# Reading an antibody interface with Acinetobacter single-stranded DNA-binding protein

The starting design is an antibody Fv modelled against single-stranded DNA-binding protein from Acinetobacter. All structures and binding effects here are computed, and none comes from a laboratory test.

Target: MANLNRVTVMGVLGRDPETKQFPNGGSITTFSVATSEHWKDKTTGERKQATEWHRITTNNRLAEIASKYLKKGGKVYIEGSLRTRKWKDQSGSDREVTEIKADELQLL

Starting design: VH: QVQLQESGPGLVAPSQSLSITCTVSGFSITNAKMNWVRQPPGKGLEWLGMILFDGSTSYNSALKSRLSISKDNSKSQVFLKMNSLHTDDTARYYCARLGATGLNYWGQGTTLTVSS VL: DIVLTQSPASLSASVGETVTITCRASGNVYGSLAWYQQKQGKSPQLLVYYAEYLQDGVPSRFSGSGSGTQYSLKINSLQPDDFGSYYCQHNYGFLITFGGGTKLEIK

Folding the sequences together gives this model.
């Protein structure tokens, strides 16, 4: 196996997806999915929670499905790969974001 | 090339247990959603259950008290166990992978006959 | 549990005709519905997923539609190779149910 880039997340949308149509007929739908962990702090006995937000991108047919069926508060299962986009903002500062490019989506 | 192959005992007496193995090649079952489906002779398809990447399972509610699905990722094998067999369990048993587009890879199935 | 009711249970039609098979769900499946073809002695093959999208390699004379609890598969201009059984299937919430099937016979 030369390499592997695989991500699976299952969780809840925080907002409705956003869709952009391209002049050439393609589309992209983006949304964020929350996953949460819960544990008990060993030192204090206090219950703790951590939430991680995952930025998801979907293309073309999968973007259409996401736009049509996903909504704020909906539960979804996602498989895909990590992608990092980099650019310079208007002030010249380096920016980057890591997203999950989805290739599978399952409504829950 | 993707291949799923079921193997099982063929003939089992009532009240005994069934064990069927699905051996997979051409993809890793570690992250796959693997399913069992059966079809009695001349009848329709009946989903039995699924095992997810983390080993968690989902079962047909009518059968779940008798079913157990497990896997061995290192051997590329998925296992179906069904207890307390009766003649109504006579069927062809399939394993199948659930992908983005549905159950898109199926084995050829293996026939189980439950008879004294 | 969601029950899928297919109709008709069997259907006879001639080559060149157009047929429609229906699938009614007892609850909303939100488009998570697929259609399969099974020829005698063979494993099922996926035709349609998410109600309306054709699996790669499926002829365009097949089409799926529907939403909510009502779904259909349409086969335009029947060919001899279309003979067999057809099943709808939902996969909402990682629970799978198949419809009872429709046997399509060519006159």
């Amino acid at each position: 196996m030369a390499n592997l880039n695989r991500v699976t997340v299952m969780g809840v949308l925080g907002r409705d997806p956003e869709t952009k149509q391209f002049p050439n007929g393609g589309s992209i739908t983006t949304f964020s999915v929350a996953t949460s962990e819960h544990w008990k702090d060993k030192t204090t006995g206090e219950r703790k929670q951590a939430t991680e937000w995952h930025r998801i991108t979907t293309n073309n047919r999968l973007a259409e499905i996401a736009s049509k069926y996903l909504k704020k508060g909906g539960k979804v299962y996602i498989e895909g790969s990590l992608r990092t986009r980099k650019w310079k903002d208007q002030s010249g500062s380096d920016r980057e974001v890591t997203e999950i490019k989805a290739d599978e989506l399952q409504l829950l | 090339q993707v291949q799923l192959q079921e193997s099982g005992p063929g003939l089992v007496a009532p009240s005994q247990s069934l064990s069927i193995t699905c051996t997979v090649s051409g993809f890793s079952i570690t992250n796959a959603k693997m399913n069992w489906v059966r079809q009695p002779p001349g009848k329709g398809l009946e989903w039995l259950g699924m095992i997810l990447f983390d080993g968690s399972t989902s079962y047909n509610s009518a059968l779940k008290s008798r079913l157990s699905i497990s896997k061995d990722n290192s051997k590329s094998q998925v296992f179906l166990k069904m207890n307390s067999l009766h003649t109504d369990d006579t069927a062809r048993y399939y394993c199948a992978r659930l992908g983005a587009t549905g159950l898109n890879y199926w084995g050829q199935g293996t026939t189980l006959t439950v008879s004294s | 549990d969601i029950v899928l009711t297919q109709s008709p249970a069997s259907l006879s039609a001639s080559v060149g005709e157009t047929v429609t098979i229906t699938c009614r769900a007892s609850g909303n499946v939100y488009g998570s519905l697929a259609w399969y073809q099974q020829k005698q002695g063979k494993s099922p093959q996926l035709l349609v997923y998410y109600a309306e999208y054709l699996q790669d390699g499926v002829p365009s004379r097949f089409s799926g539609s529907g939403s909510g609890t009502q779904y259909s598969l349409k086969i335009n201009s029947l060919q001899p190779d279309d003979f067999g059984s057809y099943y709808c299937q939902h996969n909402y919430g990682f629970l799978i149910t198949f419809g009872g099937g429709t046997k399509l016979e060519i006159k």

Numbering is sequential along each chain. Heavy K33 forms salt bridges with target E79 and E104, while heavy F53 rests on target T8 and Y77. Light CDR-L2 lies along the target helix bearing R61, E64, I65 and K68, and CDR-L3 covers the target's last residues, Q106 to L108. Each variant is compared with the reference, the best design so far.

## 1. Light L54I and Y92S

Incorporating L to I at light position 54 and Y to S at light 92 is predicted to reduce affinity. Serine gives up the ring's packing on target L107 and L108 and the hydrogen bond to the L108 backbone. Light 54 also loses its backbone hydrogen bond to target R61, so either substitution could be responsible.

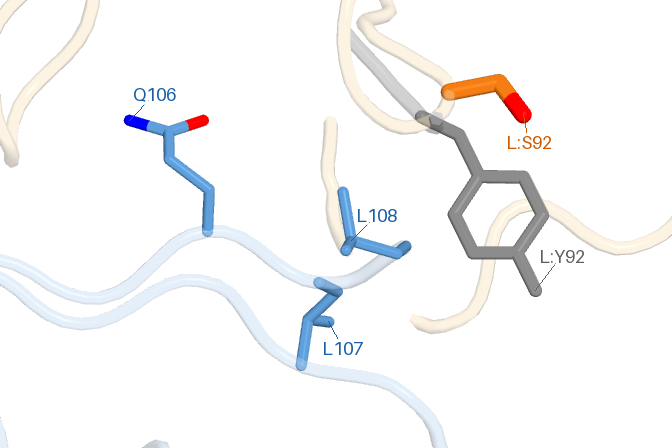
Light Y92S near target Q106, L107 and L108, with the old side chain gray, the new one orange and the target blue. Dashes in these pictures mark polar contacts in a single prediction; the description keeps to bonds found in a majority of the models.

## 2. Heavy F53Y and light Y50S

The predicted effect of F to Y at heavy 53 with Y to S at light 50 is strongly negative. No reliable complex emerges. Light Y50 normally lies against target I65 and L107 and hydrogen bonds to the L105 backbone. Serine is probably too short for that, though the heavy substitution may contribute.

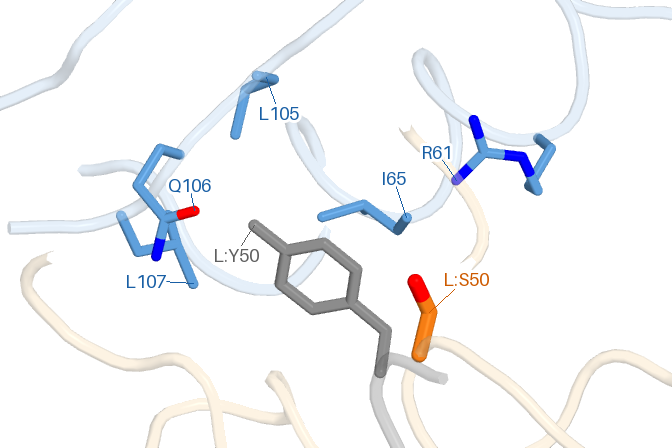
Light Y50S with target R61, I65 and L105 to L107.

## 3. Light Y49E and E52Y

With Y to E at light 49 and E to Y at light 52, modelled engagement likely fades sharply. The variant has no dependable placement. In the reference, light Y49 hydrogen bonds to target R61 and light E52 pairs with target K68. Moving the acid may break that pairing and put charge beside hydrophobic target I65.

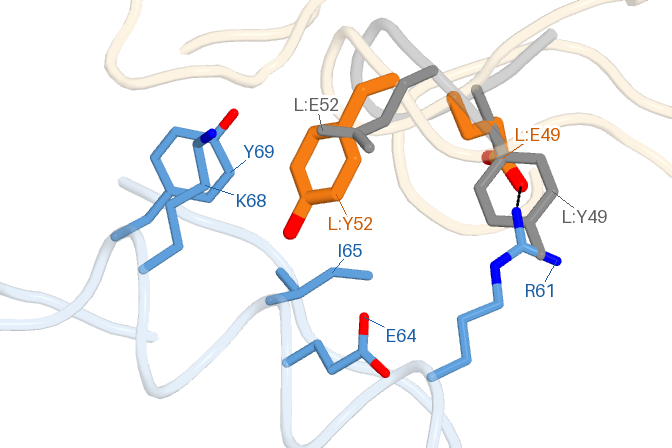
Light Y49E and E52Y beside target R61, E64, I65, K68 and Y69.

## 4. Light Y30L

Incorporating Y to L at light 30 is not expected to alter affinity appreciably. Both side chains only graze target Y69 and L107, which suggests the ring contributes little, although some CDR-L3 contacts drop away. The starting design remains the reference.

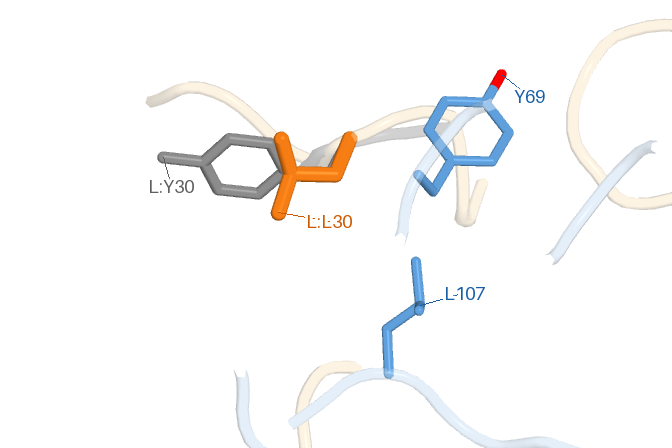
Light Y30L near target Y69 and L107.

## 5. Heavy A100S and light D56E

The computed effect of A to S at heavy 100 with D to E at light 56 is about neutral. Serine sits against target E104 as alanine does. The longer light E56 loses the salt bridge to target R61, hinting that this pairing is dispensable. Neither substitution is kept.

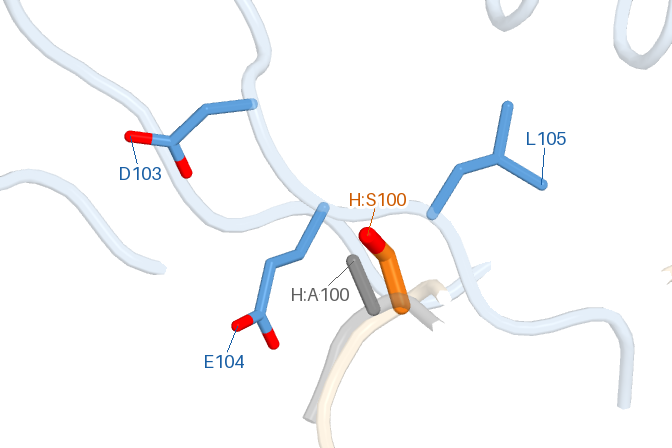
Heavy A100S beside target D103, E104 and L105.

## 6. Heavy A32R and light G93L

With A to R at heavy 32 and G to L at light 93, predicted engagement likely intensifies. Glycine offers only a backbone hydrogen bond to target L107, whereas leucine reaches target M10, Y77 and L108 and bonds through its backbone to Q106. Covering that hydrophobic patch plausibly outweighs placing heavy R32 near the like-charged target R6, but neither substitution is isolated. Both enter the reference.

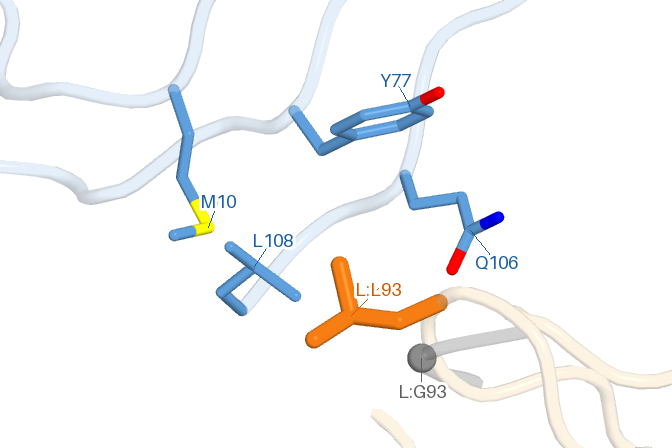
Light G93L with target M10, Y77, Q106 and L108, the old binder overlaid on the new pose.

## 7. Light Y50R and L93Y

Incorporating Y to R at light 50 and L to Y at light 93 is predicted to reduce affinity greatly, leaving no trustworthy pose. Arginine would bring charge against target I65 and L105, and tyrosine may be too bulky for the leucine's niche. Both variants lacking light Y50 fare badly, but each carries another substitution.

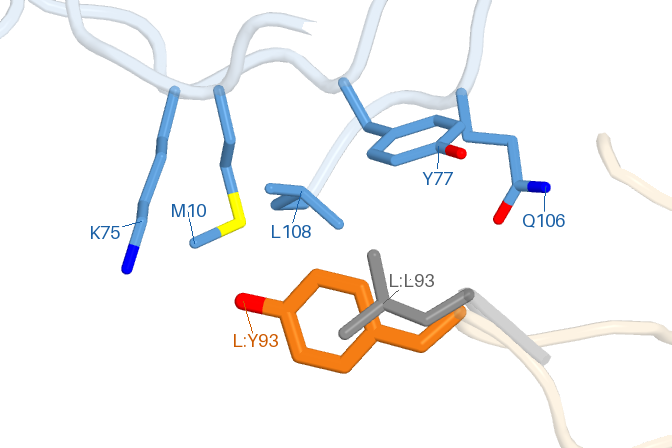
Light L93Y with target M10, K75, Y77, Q106 and L108.

## 8. Heavy G102N and light I96W

The modelled effect of G to N at heavy 102 with I to W at light 96 is positive. Tryptophan reaches target Q106, which isoleucine does not, while heavy 102 has no lasting contact in either pose. The binder shifts, adding a salt bridge from heavy R32 to target D103 and a backbone hydrogen bond from heavy A100 to target E104. The gain may come from this reseating, and both substitutions are kept.

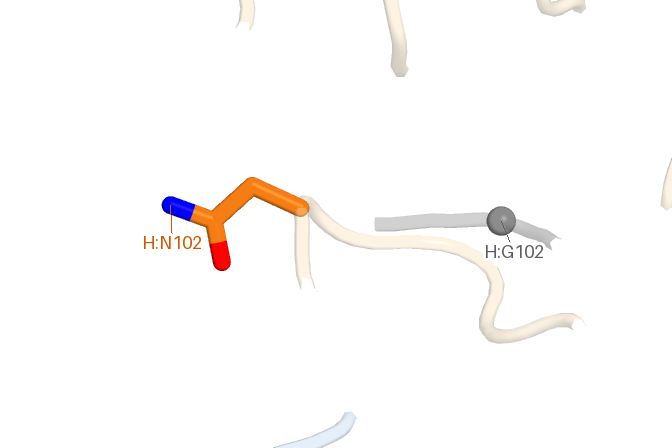
Heavy G102N, the old binder overlaid on the new pose, with no target residue near enough to draw.

## 9. Light Y53R and F94Y

With Y to R at light 53 and F to Y at light 94, predicted engagement likely fades sharply, and placement becomes uncertain. Light Y53 lies on target E64 and I65 and hydrogen bonds to E64. Light F94 nestles among target M10, Y77, Q106 and L108. Losing the first ring or burying a hydroxyl on the second could each be costly.

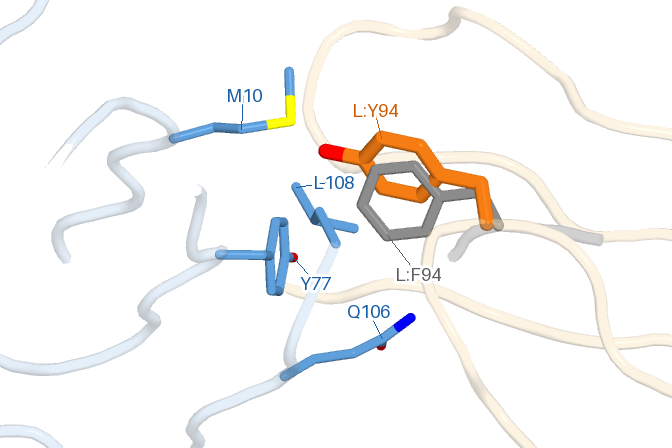
Light F94Y with target M10, Y77, Q106 and L108, the variant overlaid on the earlier pose.

## 10. Heavy S28L and light Y49F

Incorporating S to L at heavy 28 and Y to F at light 49 should leave predicted affinity about the same. Leucine makes fuller contact with target L4. Phenylalanine keeps the packing on target I65 and adds R61, so the hydroxyl appears optional here. The reference stands.

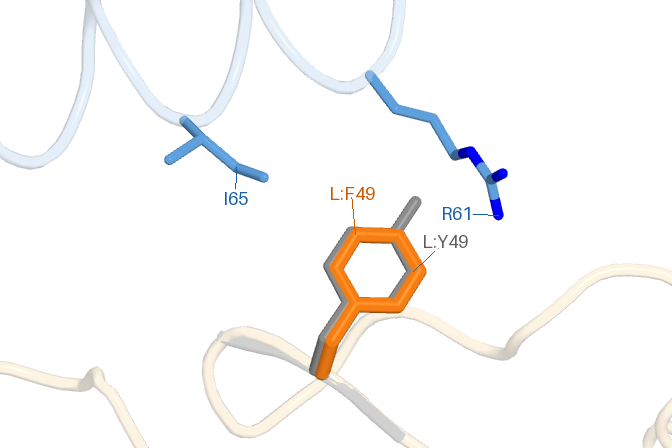
Light Y49F against target R61 and I65.

## 11. Light Y30R

The predicted effect of Y to R at light 30 is negative. Unlike the peripheral tyrosine, arginine lies against target L108 and hydrogen bonds to its backbone. However, heavy T101 loses its hydrogen bonds to target E104, and light Y49 leaves target I65. A new grip at the edge seems to pull the binder off more useful contacts.

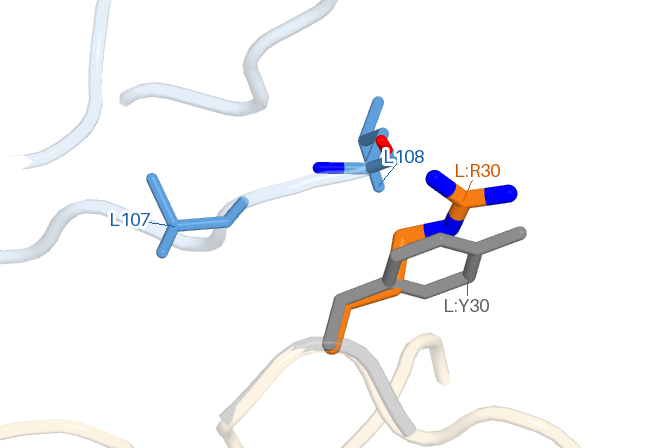
Light Y30R with target L107 and L108, the old binder overlaid on the new pose.

## 12. Heavy F53Y and L103I

With F to Y at heavy 53 and L to I at heavy 103, modelled engagement likely fades. The ring keeps target T8 but trades Y77 for R6, while heavy 103 stays out of steady contact. Heavy T101 again loses its hydrogen bonds to target E104, which may explain the decline.

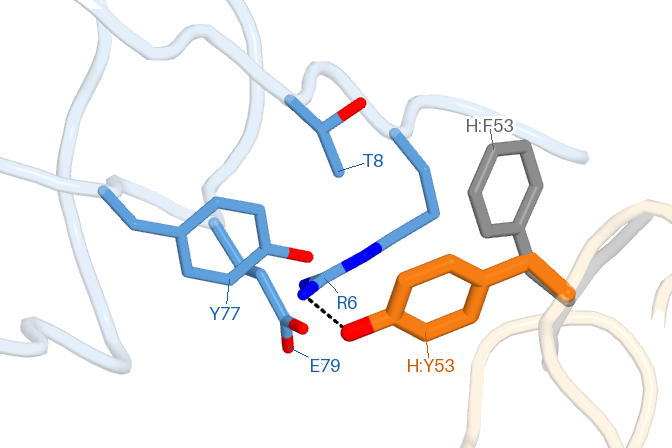
Heavy F53Y with target R6, T8, Y77 and E79, the old binder overlaid on the new pose.

## 13. Heavy K33H

Incorporating K to H at heavy 33 is predicted to reduce affinity greatly, with no credible pose remaining. Lysine runs along target Y77 and forms a salt bridge with target E104. Histidine is shorter and mostly uncharged, so this lone substitution suggests that reach and positive charge matter here.

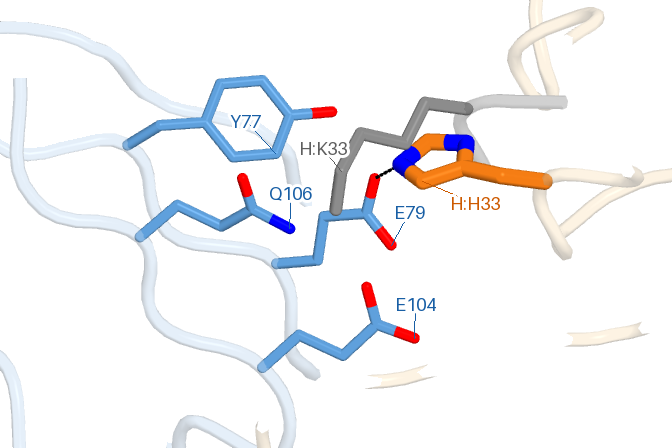
Heavy K33H with target Y77, E79, E104 and Q106.

## 14. Heavy R32M and T101E

The computed effect of R to M at heavy 32 with T to E at heavy 101 is strongly negative. No dependable complex forms. Methionine cannot keep arginine's salt bridges to target E79 and D103, and glutamate puts an acid where threonine hydrogen bonds to target E104. Both probably clash with what this acidic surface needs.

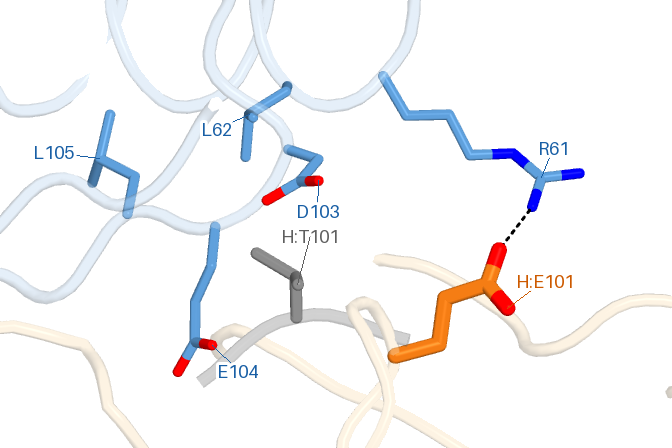
Heavy T101E with target R61, L62 and D103 to L105.

## 15. Heavy L103K

With L to K at heavy 103, predicted engagement likely intensifies. Neither side chain touches the target steadily, so contacts do not explain the gain. Longer-range attraction to the target's acidic residues is one possibility. This variant becomes the reference.

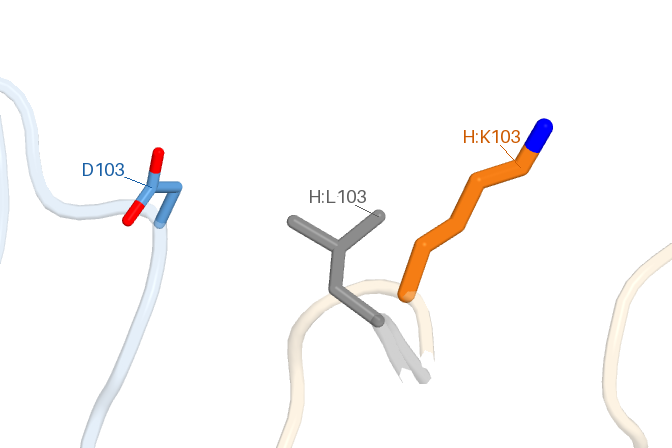
Heavy L103K near target D103.

## 16. Heavy L52T and S56R

Incorporating L to T at heavy 52 and S to R at heavy 56 is expected to reduce affinity greatly. Neither position has a lasting target contact before or after. Yet heavy K33 leaves target Y77, and heavy T101 loses target L62 and the D103 backbone, suggesting an indirect disturbance of the loops.

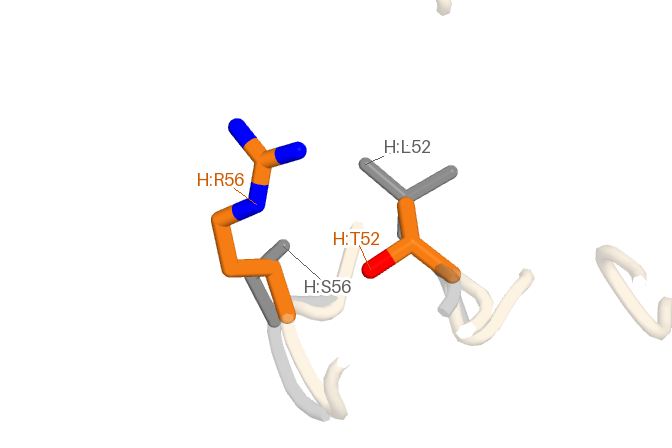
Heavy L52T and S56R, the old binder overlaid on the new pose, with no target residue near enough to draw.

## The best design and what the target wants

Variant 15 is the best overall, carrying heavy A32R, G102N and L103K with light G93L and I96W. Its predicted binding is far better than the starting design's, with moderate confidence in the interface.

Final design: VH: QVQLQESGPGLVAPSQSLSITCTVSGFSITNRKMNWVRQPPGKGLEWLGMILFDGSTSYNSALKSRLSISKDNSKSQVFLKMNSLHTDDTARYYCARLGATNKNYWGQGTTLTVSS VL: DIVLTQSPASLSASVGETVTITCRASGNVYGSLAWYQQKQGKSPQLLVYYAEYLQDGVPSRFSGSGSGTQYSLKINSLQPDDFGSYYCQHNYLFLWTFGGGTKLEIK

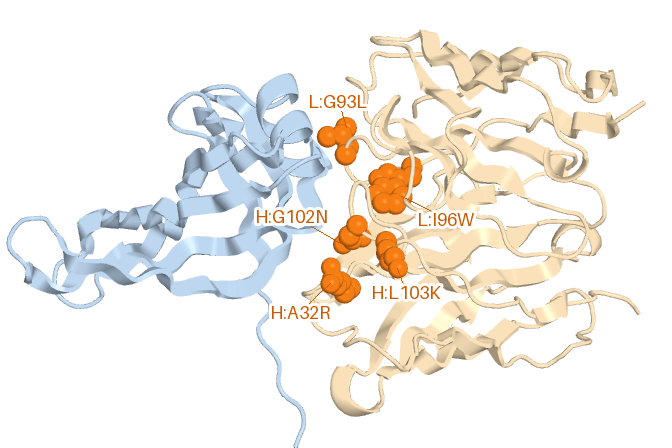
The final complex, target pale blue and binder pale orange, with side chains that differ from the start as orange spheres.

Facing target E79, D103 and E104, the predictions favor long positive side chains at heavy 32 and 33 and a small hydrogen-bonding residue at heavy 101. Around target M10, Y77 and Q106 to L108, they favor hydrophobic coverage from light Y92, L93, F94 and W96, with heavy F53 on nearby target T8. Along the helix, they favor rings at light 49, 50 and 53 over target I65 and an acid at light 52 opposite target K68. Much of this rests on paired substitutions, so individual roles remain inferences.

The same predictions argue against replacing heavy K33 with histidine, swapping those rings for small or charged residues, or adding acid beside target E104. They also discourage edge contacts gained at the expense of heavy T101's hydrogen bonds, and assuming that a position without contacts is free to change.